Side chains at an antibody interface with AP-1 subunit sigma 3

An arginine on a target loop, lying against a tyrosine and acidic side chains from the antibody, was the most distinctive residue of this site. The target was adaptor related protein complex 1 subunit sigma 3, and the binder was an antibody Fv. All structures and binding outcomes here were predicted by computation, and none was measured.

Target sequence: MIHFILLFSRQGKLRLQKWYTTLPDKERKKITREIVQTILARNQKMSSFVDWKDLKLVYKRCMLVYIFAVQ

Starting design: VH: QVQLQQSGPRLVRPSQTLSLTCAISGDVSIYSMQILSWIRQSPSRGLEWLGRTYYEVPGSGDYAVSVKSRITVNPDTSRNQFTLQLNSVTPEDTALYYCARTIIDLDGGMEPFEYWGQGTLVTVSS VL: QSALTQPASVSGSPGQSITISCTGTSSNIGKYDEVSWYQQHPDKAPKVLLYEVSKRPSGVSSRFSGSKSGNTASLTISGLQAEDQADYHCSSGDDNDHIVFGGGTKLTVL

Backbone model:
């Protein structure tokens, strides 16, 4: 099941977010910040897949970084 | 299947605002994201990407440096369409204008401009 | 003054293979795997042939293949057919997250 989709620039600017779970805005901002930091810190040679808490992040790094959080 | 249908004037006077509309039809997954772009084509410049908007995010426009001061691209999700406004046009803005769409989803990745409108030839002259 | 350089024209005979080049810089083609190729017949909108250098959308013939080396991307058309006569455009993402195009190449099938 997809929990959310994030799209952000290679510099970490959030471009789009879609949430399929109900969360307070404060929690959404916290999750977004943590995920942006986690994904942008990864070596570009690493897999397009990372475990984050109880979710799996499927992402692609090119002109834009997009993330599908799946469980 | 998605279809893009363009509408708008074909003749615009210098210094006026060029406005074009692109209507979007067809099924779209709730798990997809849409990037909506305008691209123009002229004999002297070839294809030129003008800018984009993210369909669900009003005010999210991102524009080519060459037109950044004059352009706005806006989604209108209530009407399933998006628009181009290009202010202060000159004869150099004469071109064939296309709207185009990129879908981002989990399965297909990012196919740039996989859907195109039919094109609108806009002439800017006195 | 296109950001990416393509030859103005190429030609080939039916059944042959031809290659169209697209040269950019270390800020676009050389840095990112974001090259796309488009086919455009007269009076028609462009149609995507390849994206991410070498990936083919569903419905695009396997006669179209793509590659890159350094700052230069290549589109190869094998088994050339009369309907391949068209204009071909390359594009790439750049450091600004924008799209830049080549000037286009007219392919003539003799």
């Amino acid at each position: 099941m997809i929990h959310f989709i994030l799209l952000f620039s290679r510099q970490g600017k959030l471009r789009l977010q879609k949430w399929y779970t109900t969360l307070p805005d404060k929690e959404r901002k916290k999750i977004t910040r943590e995920i942006v930091q986690t994904i942008l810190a990864r070596n570009q040679k690493m897999s397009s897949f990372v475990d984050w808490k109880d979710l799996k992040l499927v992402y692609k790094r090119c002109m834009l970084v997009y993330i599908f959080a799946v469980q | 299947q998605v279809q893009l249908q363009q509408s708008g004037p074909r003749l615009v006077r210098p210094s006026q605002t060029l406005s074009l509309t692109c209507a979007i039809s067809g099924d779209v997954s709730i798990y997809s994201m849409q990037i909506l772009s305008w691209i123009r084509q002229s004999p002297s410049r070839g294809l030129e990407w003008l800018g984009r908007t993210y369909y669900e995010v009003p005010g999210s426009g991102d524009y080519a440096v060459s037109v950044k001061s004059r352009i706005t691209v806006n989604p209108d999700t209530s009407r399933n369409q998006f628009t181009l406004q290009l202010n202060s046009v000159t004869p150099e803005d004469t071109a064939l204008y296309y709207c185009a769409r990129t879908i981002i989803d989990l399965d297909g990745g990012m196919e740039p401009f996989e859907y195109w409108g039919q094109g609108t030839l806009v002439t800017v002259s006195s | 003054q296109s950001a990416l350089t393509q030859p103005a024209s190429v030609s080939g005979s039916p059944g042959q293979s031809i290659t169209i080049s697209c040269t950019g810089t270390s800020s676009n083609i050389g840095k990112y795997d974001e090259v796309s190729w488009y086919q455009q017949h007269p009076d028609k909108a462009p149609k995507v042939l390849l994206y991410e250098v070498s990936k083919r959308p569903s419905g695009v013939s396997s006669r179209f293949s793509g590659s890159k080396s350094g700052n230069t991307a290549s589109l190869t058309i094998s088994g050339l057919q009369a309907e391949d006569q068209a204009d071909y455009h390359c594009s790439s993402g750049d450091d600004n997250d924008h799209i830049v195009f080549g000037g286009g190449t007219k392919l003539t099938v003799l």

Residues were numbered sequentially along each chain, with binder residues marked heavy or light. At the start, the light chain surrounded that arginine, target Arg10, while the heavy chain lay mainly across the target's strands. Each mutant was made from, and compared with, the best design so far, called the current lead.

1. In the mutant combining heavy Asp107→Ala and light Asp94→Thr, predicted recognition of the target improved over the starting design. Heavy residue 107 had no lasting target contact in either form, and light residue 94 kept its backbone hydrogen bond to target Arg10. New packing appeared elsewhere: heavy Ile30 against target Tyr20, heavy Met33 against target Phe68, and light Asp97 against target Ser9. The benefit may have been indirect and could not be assigned to either substitution. Both were carried forward.

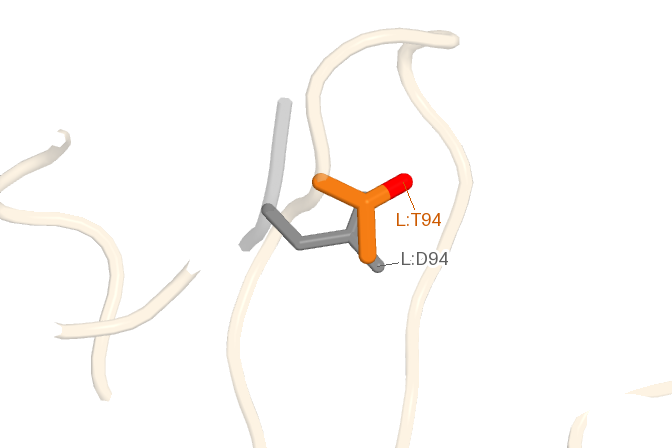
Light Asp94→Thr, with the old side chain gray and the new one orange; target residues, blue in close-ups, were too distant to be drawn here. Here and below, any dashes link polar atoms that lie close in one sampled model; only those that persist from model to model count as bonds in the text.

2. In silico, heavy Tyr31→Met with heavy Glu111→Met lowered affinity. Heavy Met31 still lay against target Ile2 and Tyr20, as the tyrosine had. Heavy Glu111 had touched target Met63 and hydrogen-bonded to its backbone and to target Tyr66, whereas methionine held no persistent contact there. The packing recently gained by heavy Ile30 and Met33 also disappeared. Loss of the carboxylate was a plausible cause, although the paired substitutions left this open. The current lead stood.

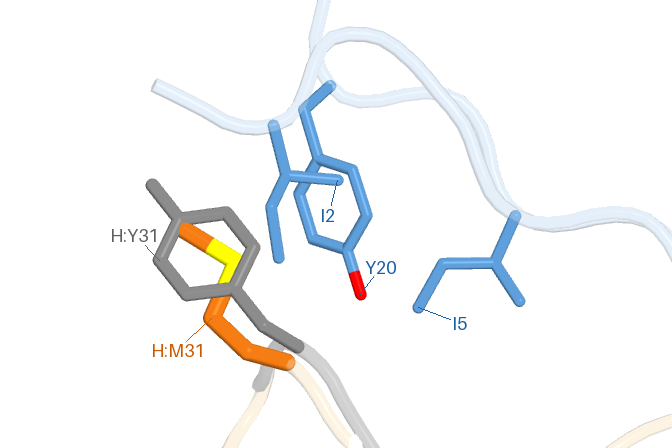
Heavy Tyr31→Met, shown with target Ile2, Ile5 and Tyr20.

3. Heavy Ile30→Val registered in the predictions as essentially no change from the current lead. Valine kept the backbone hydrogen bonds to target Lys18 and Tyr20 but gave up isoleucine's packing against Tyr20, and heavy Tyr54 parted from target Leu16. The position therefore seemed to contribute mainly through its backbone, which either residue could supply. Isoleucine was retained.

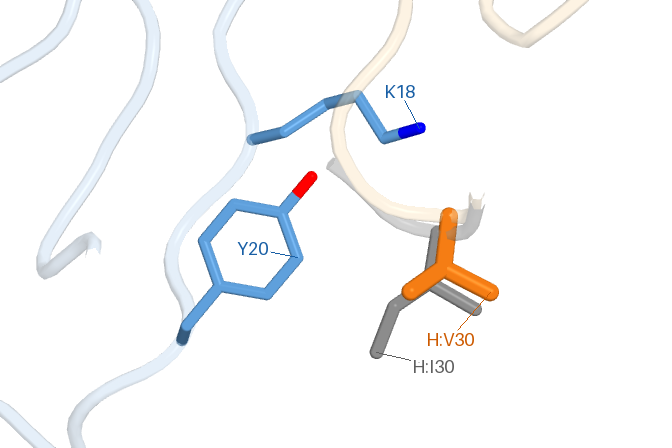
Heavy Ile30→Val, shown with target Lys18 and Tyr20.

4. With heavy Tyr54→Phe, binding was expected to increase relative to the current lead. Both rings rested against target Leu7 and Arg15, but phenylalanine exchanged target Leu16 for Leu64. Removing the hydroxyl probably suited this leucine-rich surface, where a polar group is costly to bury. Heavy Leu106 also reached target Ile2, although some contacts were lost, including the salt bridge from light Glu52 to target Lys60. This mutant became the current lead.

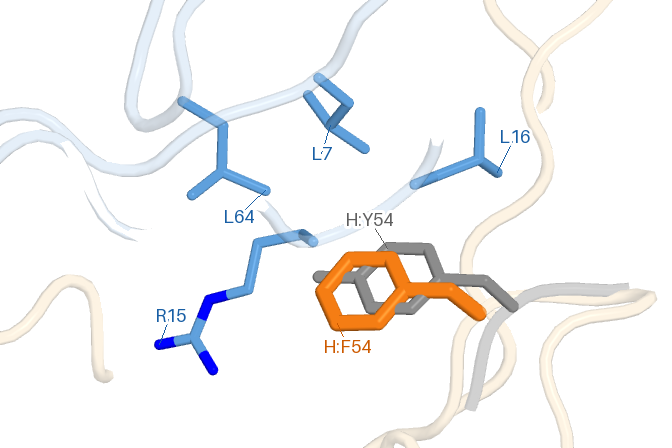
Heavy Tyr54→Phe, shown with target Leu7, Arg15, Leu16 and Leu64.

5. In the mutant carrying heavy Met33→Arg and heavy Tyr55→Glu, modelled recognition was poorer than in the current lead. Methionine had nestled among target Ile5, Leu6, Leu7, Leu16, Tyr66 and Phe68. Arginine kept only Ile5 and Leu16 from that group and pressed against target Lys18, bringing positive charges together. Heavy residue 55 merely grazed target Leu16 in either form. A charge in a hydrophobic patch was the likelier explanation, though it was not tested alone. Neither substitution was kept.

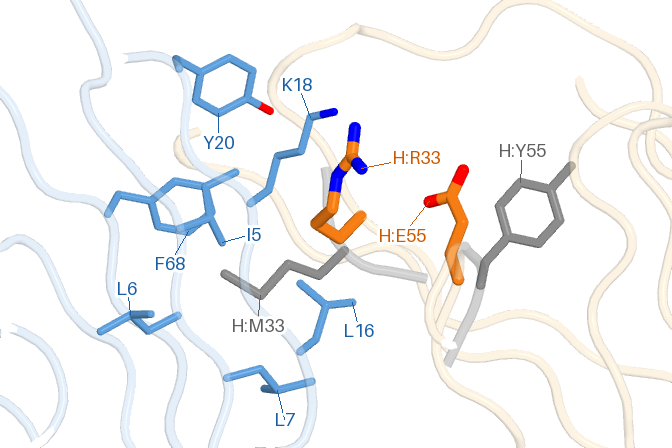
Heavy Met33→Arg and Tyr55→Glu, shown with target residues including Ile5, Leu7, Leu16, Lys18 and Phe68.

6. Heavy Glu111→Asp sharply lowered the computed affinity. Glutamate had fitted against target Cys62, Met63 and Tyr66, hydrogen-bonding to Tyr66 and to the backbone of target Met63 and Leu64. Aspartate only brushed Met63, and polar contacts regained by the light chain did not compensate. Because the charge was unchanged and the side chain just one methylene shorter, the result pointed to reach as the requirement. Glutamate stayed.

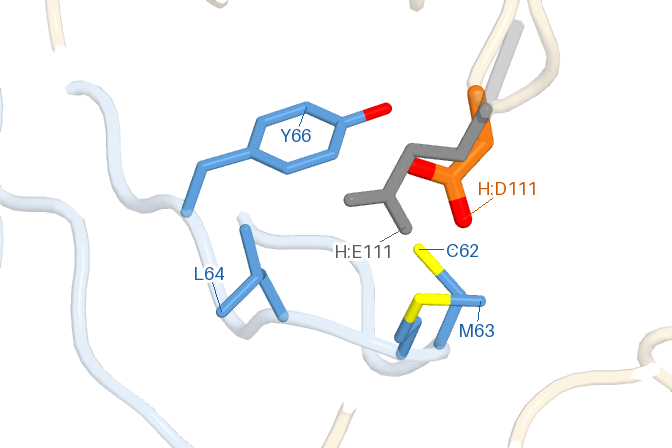
Heavy Glu111→Asp, shown with target Cys62, Met63, Leu64 and Tyr66.

7. Light Asn96→Phe was a predicted regression from the current lead. Asparagine had only skimmed target Arg15, and phenylalanine made similarly marginal contact with target Gln11 and Arg15. Elsewhere, heavy Leu106 lost target Ile2. The contacts did not clearly explain the result, though a hydrophobic group with little to bury against may have been unfavorable. The substitution was dropped.

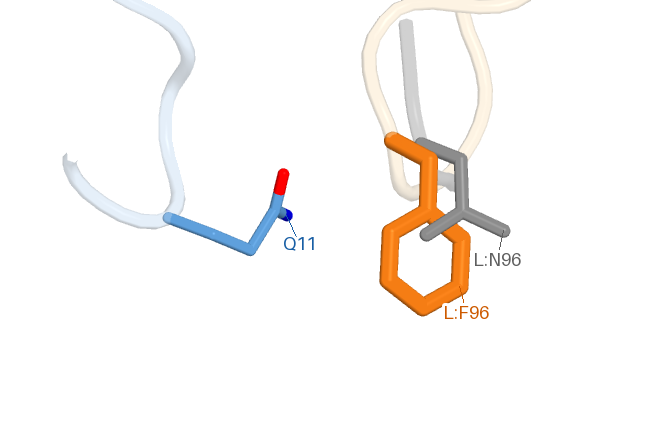
Light Asn96→Phe, shown with target Gln11.

8. Once heavy Ser32→His and light Asp97→Trp were introduced, binding was expected to fall far below that of the current lead. Heavy Ser32 had made a backbone hydrogen bond to target Lys18, while light Asp97 had formed a salt bridge with target Arg10 and touched target Ser9 and Leu64. Neither replacement engaged the target consistently, and the binder shifted position. The larger rings may not have fitted the original arrangement, but their effects could not be separated. Both were discarded.

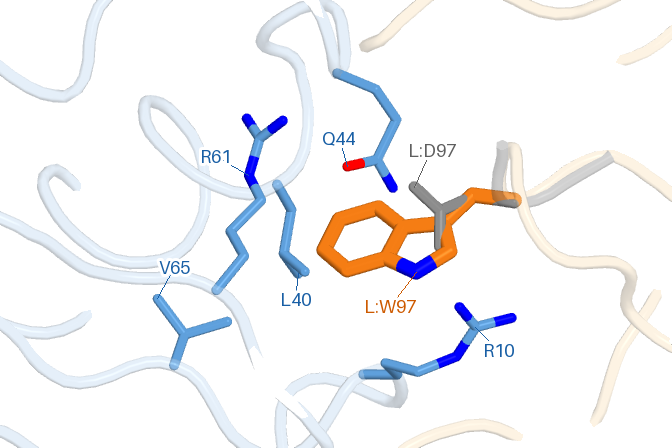
Light Asp97→Trp, with the old binder laid onto the new pose, shown with target Arg10, Leu40, Gln44, Arg61 and Val65.

9. In the light Asp97→Glu mutant, predicted recognition improved over the current lead. Glutamate preserved the salt bridge with target Arg10 and the contacts with target Ser9 and Leu64. It added packing against target Arg10 and Met63 and a hydrogen bond to the Arg10 backbone. Light Asp95 also gained a backbone hydrogen bond to that arginine. The extra methylene apparently let the same charge settle further into the target loop. This mutant became the current lead.

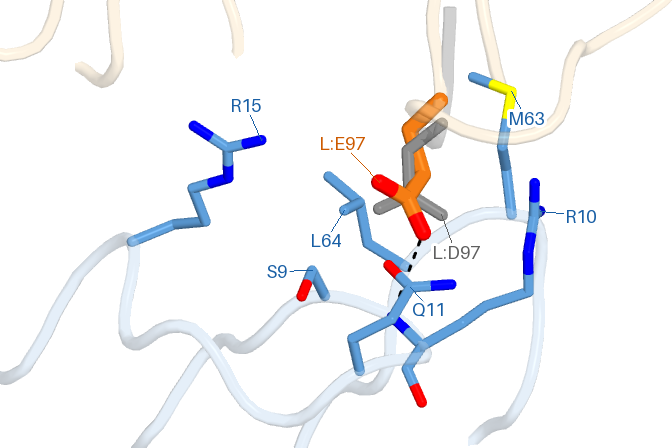
Light Asp97→Glu, shown with target Ser9, Arg10, Gln11, Arg15, Met63 and Leu64.

10. In silico, heavy Ile104→Leu with light Asn96→Leu reduced affinity. Heavy residue 104 met target Tyr66 in both forms, and light residue 96 lost only glancing contact with target Arg10 and Arg15. Elsewhere, heavy Met33, Asp105 and Leu106 let go of target Leu6, Lys60 and Ile2, respectively, while the light chain gained salt bridges. Altered branching could have nudged the heavy loop, but neither substitution could be singled out. The current lead was unchanged.

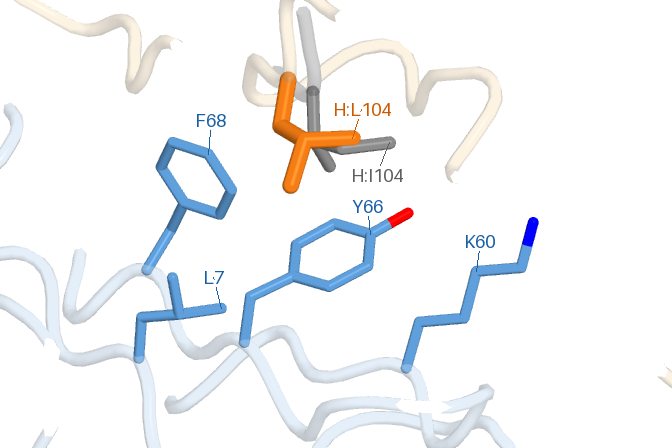
Heavy Ile104→Leu, shown with target Leu7, Lys60, Tyr66 and Phe68.

11. Heavy Leu106→Val was modelled as a step back from the current lead. Valine still touched target Val58 and Phe68 but no longer reached target Ile2, and the backbone hydrogen bonds from heavy residues 105 and 106 to target Lys60 disappeared. Leucine's length probably let it span the hydrophobic patch while leaving the backbone placed for bonding. Leucine was kept.

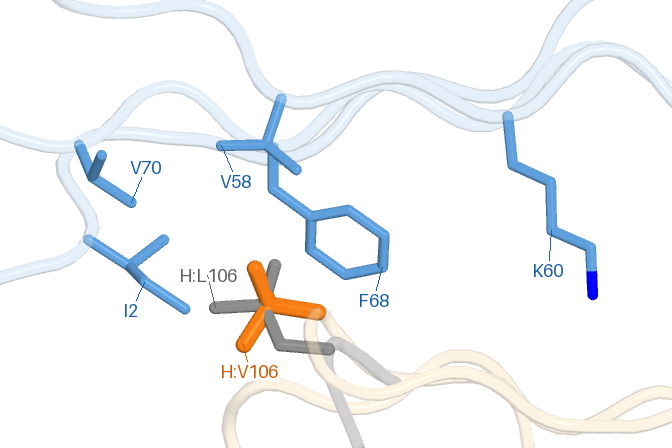
Heavy Leu106→Val, shown with target Ile2, Val58, Lys60, Phe68 and Val70.

12. With heavy Arg52→Tyr, binding was expected to decrease greatly. Arginine had sat near target Arg15, an apparent repulsion, and tyrosine removed it without forming a stable contact of its own. Heavy Met33, however, lost target Leu6, Tyr66 and Phe68 and touched target Lys18 instead. The arginine may have supported the surrounding binder structure in a way its target contacts did not reveal. It remained in the current lead.

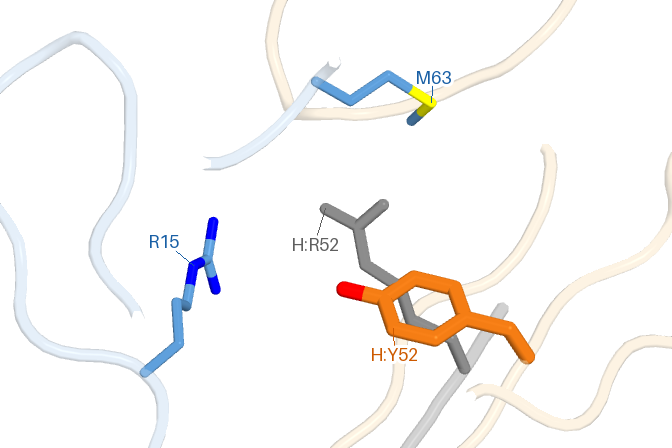
Heavy Arg52→Tyr, shown with target Arg15 and Met63.

13. In the mutant pairing heavy Ser32→Trp with heavy Glu111→Phe, computed recognition was far poorer than in the current lead. Neither aromatic residue held onto the target. Serine's backbone bond to target Lys18 vanished, as did glutamate's bonds to target Met63, Leu64 and Tyr66, and heavy Met33 lost part of its packing. This agreed with a need for glutamate at heavy position 111, although the tryptophan may also have contributed. Neither was carried forward.

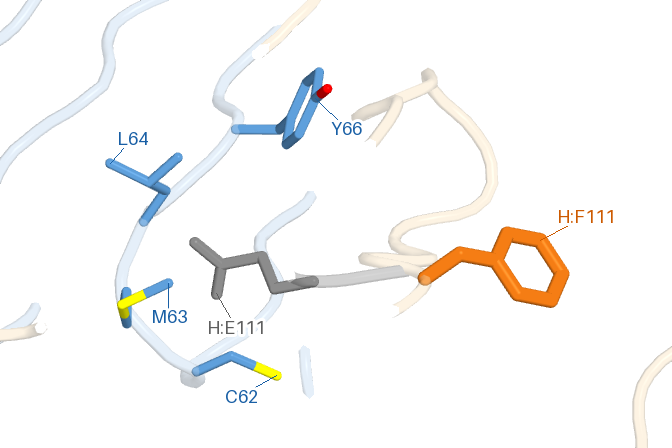
Heavy Glu111→Phe, shown with target Cys62, Met63, Leu64 and Tyr66.

14. Heavy Arg52→Leu greatly lowered the predicted affinity. Like tyrosine, leucine removed the positive charge beside target Arg15 and found no lasting partner, and heavy Met33 again lost target Leu6, Tyr66 and Phe68. That an aromatic and an aliphatic replacement shared this pattern strengthened the inference that arginine helped organize the binding surface. The current lead stood.

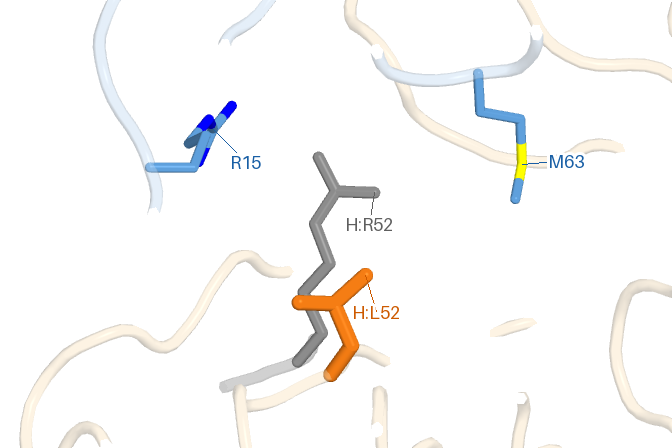
Heavy Arg52→Leu, shown with target Arg15 and Met63.

15. Heavy Val57→Lys came out as a computed regression from the current lead. Both side chains lay against target Leu16, but heavy Met33, Asp105 and Leu106 lost their respective contacts with target Leu6, Lys60 and Ile2. A new salt bridge from light Glu97 to target Arg15 did not offset this. A compact nonpolar residue perhaps suited a leucine neighbor better than a long, charged one. Valine was retained.

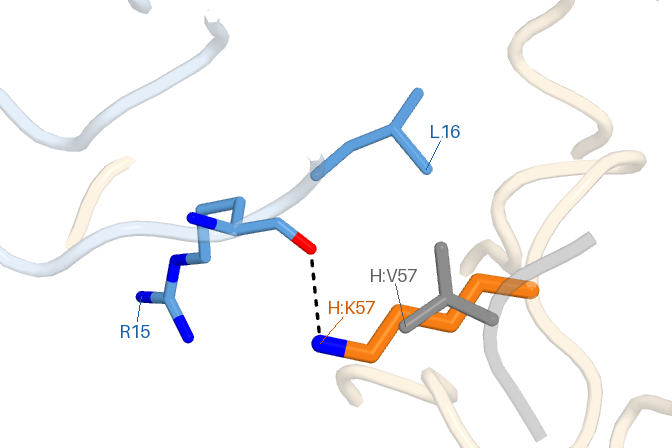
Heavy Val57→Lys, shown with target Arg15 and Leu16.

The best design overall was mutant 9, carrying heavy Tyr54→Phe and Asp107→Ala with light Asp94→Thr and Asp97→Glu. It was predicted to bind far better than the start, and its interface was modelled with confidence.

Final design: VH: QVQLQQSGPRLVRPSQTLSLTCAISGDVSIYSMQILSWIRQSPSRGLEWLGRTFYEVPGSGDYAVSVKSRITVNPDTSRNQFTLQLNSVTPEDTALYYCARTIIDLAGGMEPFEYWGQGTLVTVSS VL: QSALTQPASVSGSPGQSITISCTGTSSNIGKYDEVSWYQQHPDKAPKVLLYEVSKRPSGVSSRFSGSKSGNTASLTISGLQAEDQADYHCSSGTDNEHIVFGGGTKLTVL

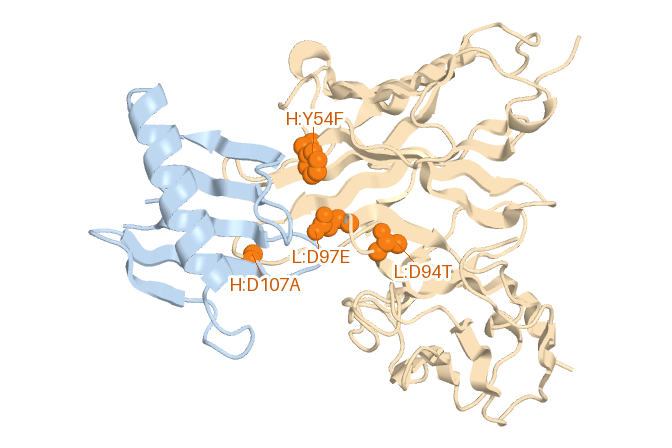
The whole final complex, with the target pale blue, the binder pale orange and the side chains that differ from the start as orange spheres.

Against the target's strands, the predictions favored nonpolar side chains: methionine at heavy 33 in the patch around target Leu7 and Phe68, phenylalanine at heavy 54, valine at heavy 57 and leucine at heavy 106. Against its loops, they favored acids long enough to reach the backbone, with glutamate at heavy 111 for target Met63 and Leu64 and at light 97 for target Arg10. They also favored keeping heavy Arg52 despite the nearby like charge, while heavy 30 accepted isoleucine or valine.

The predictions argued against shortening heavy 106 or 111, putting lysine at heavy 57, or putting phenylalanine at light 96. On the weaker evidence of paired substitutions, they also disfavored a positive charge at heavy 33 and bulky rings at heavy 32, heavy 111 or light 97.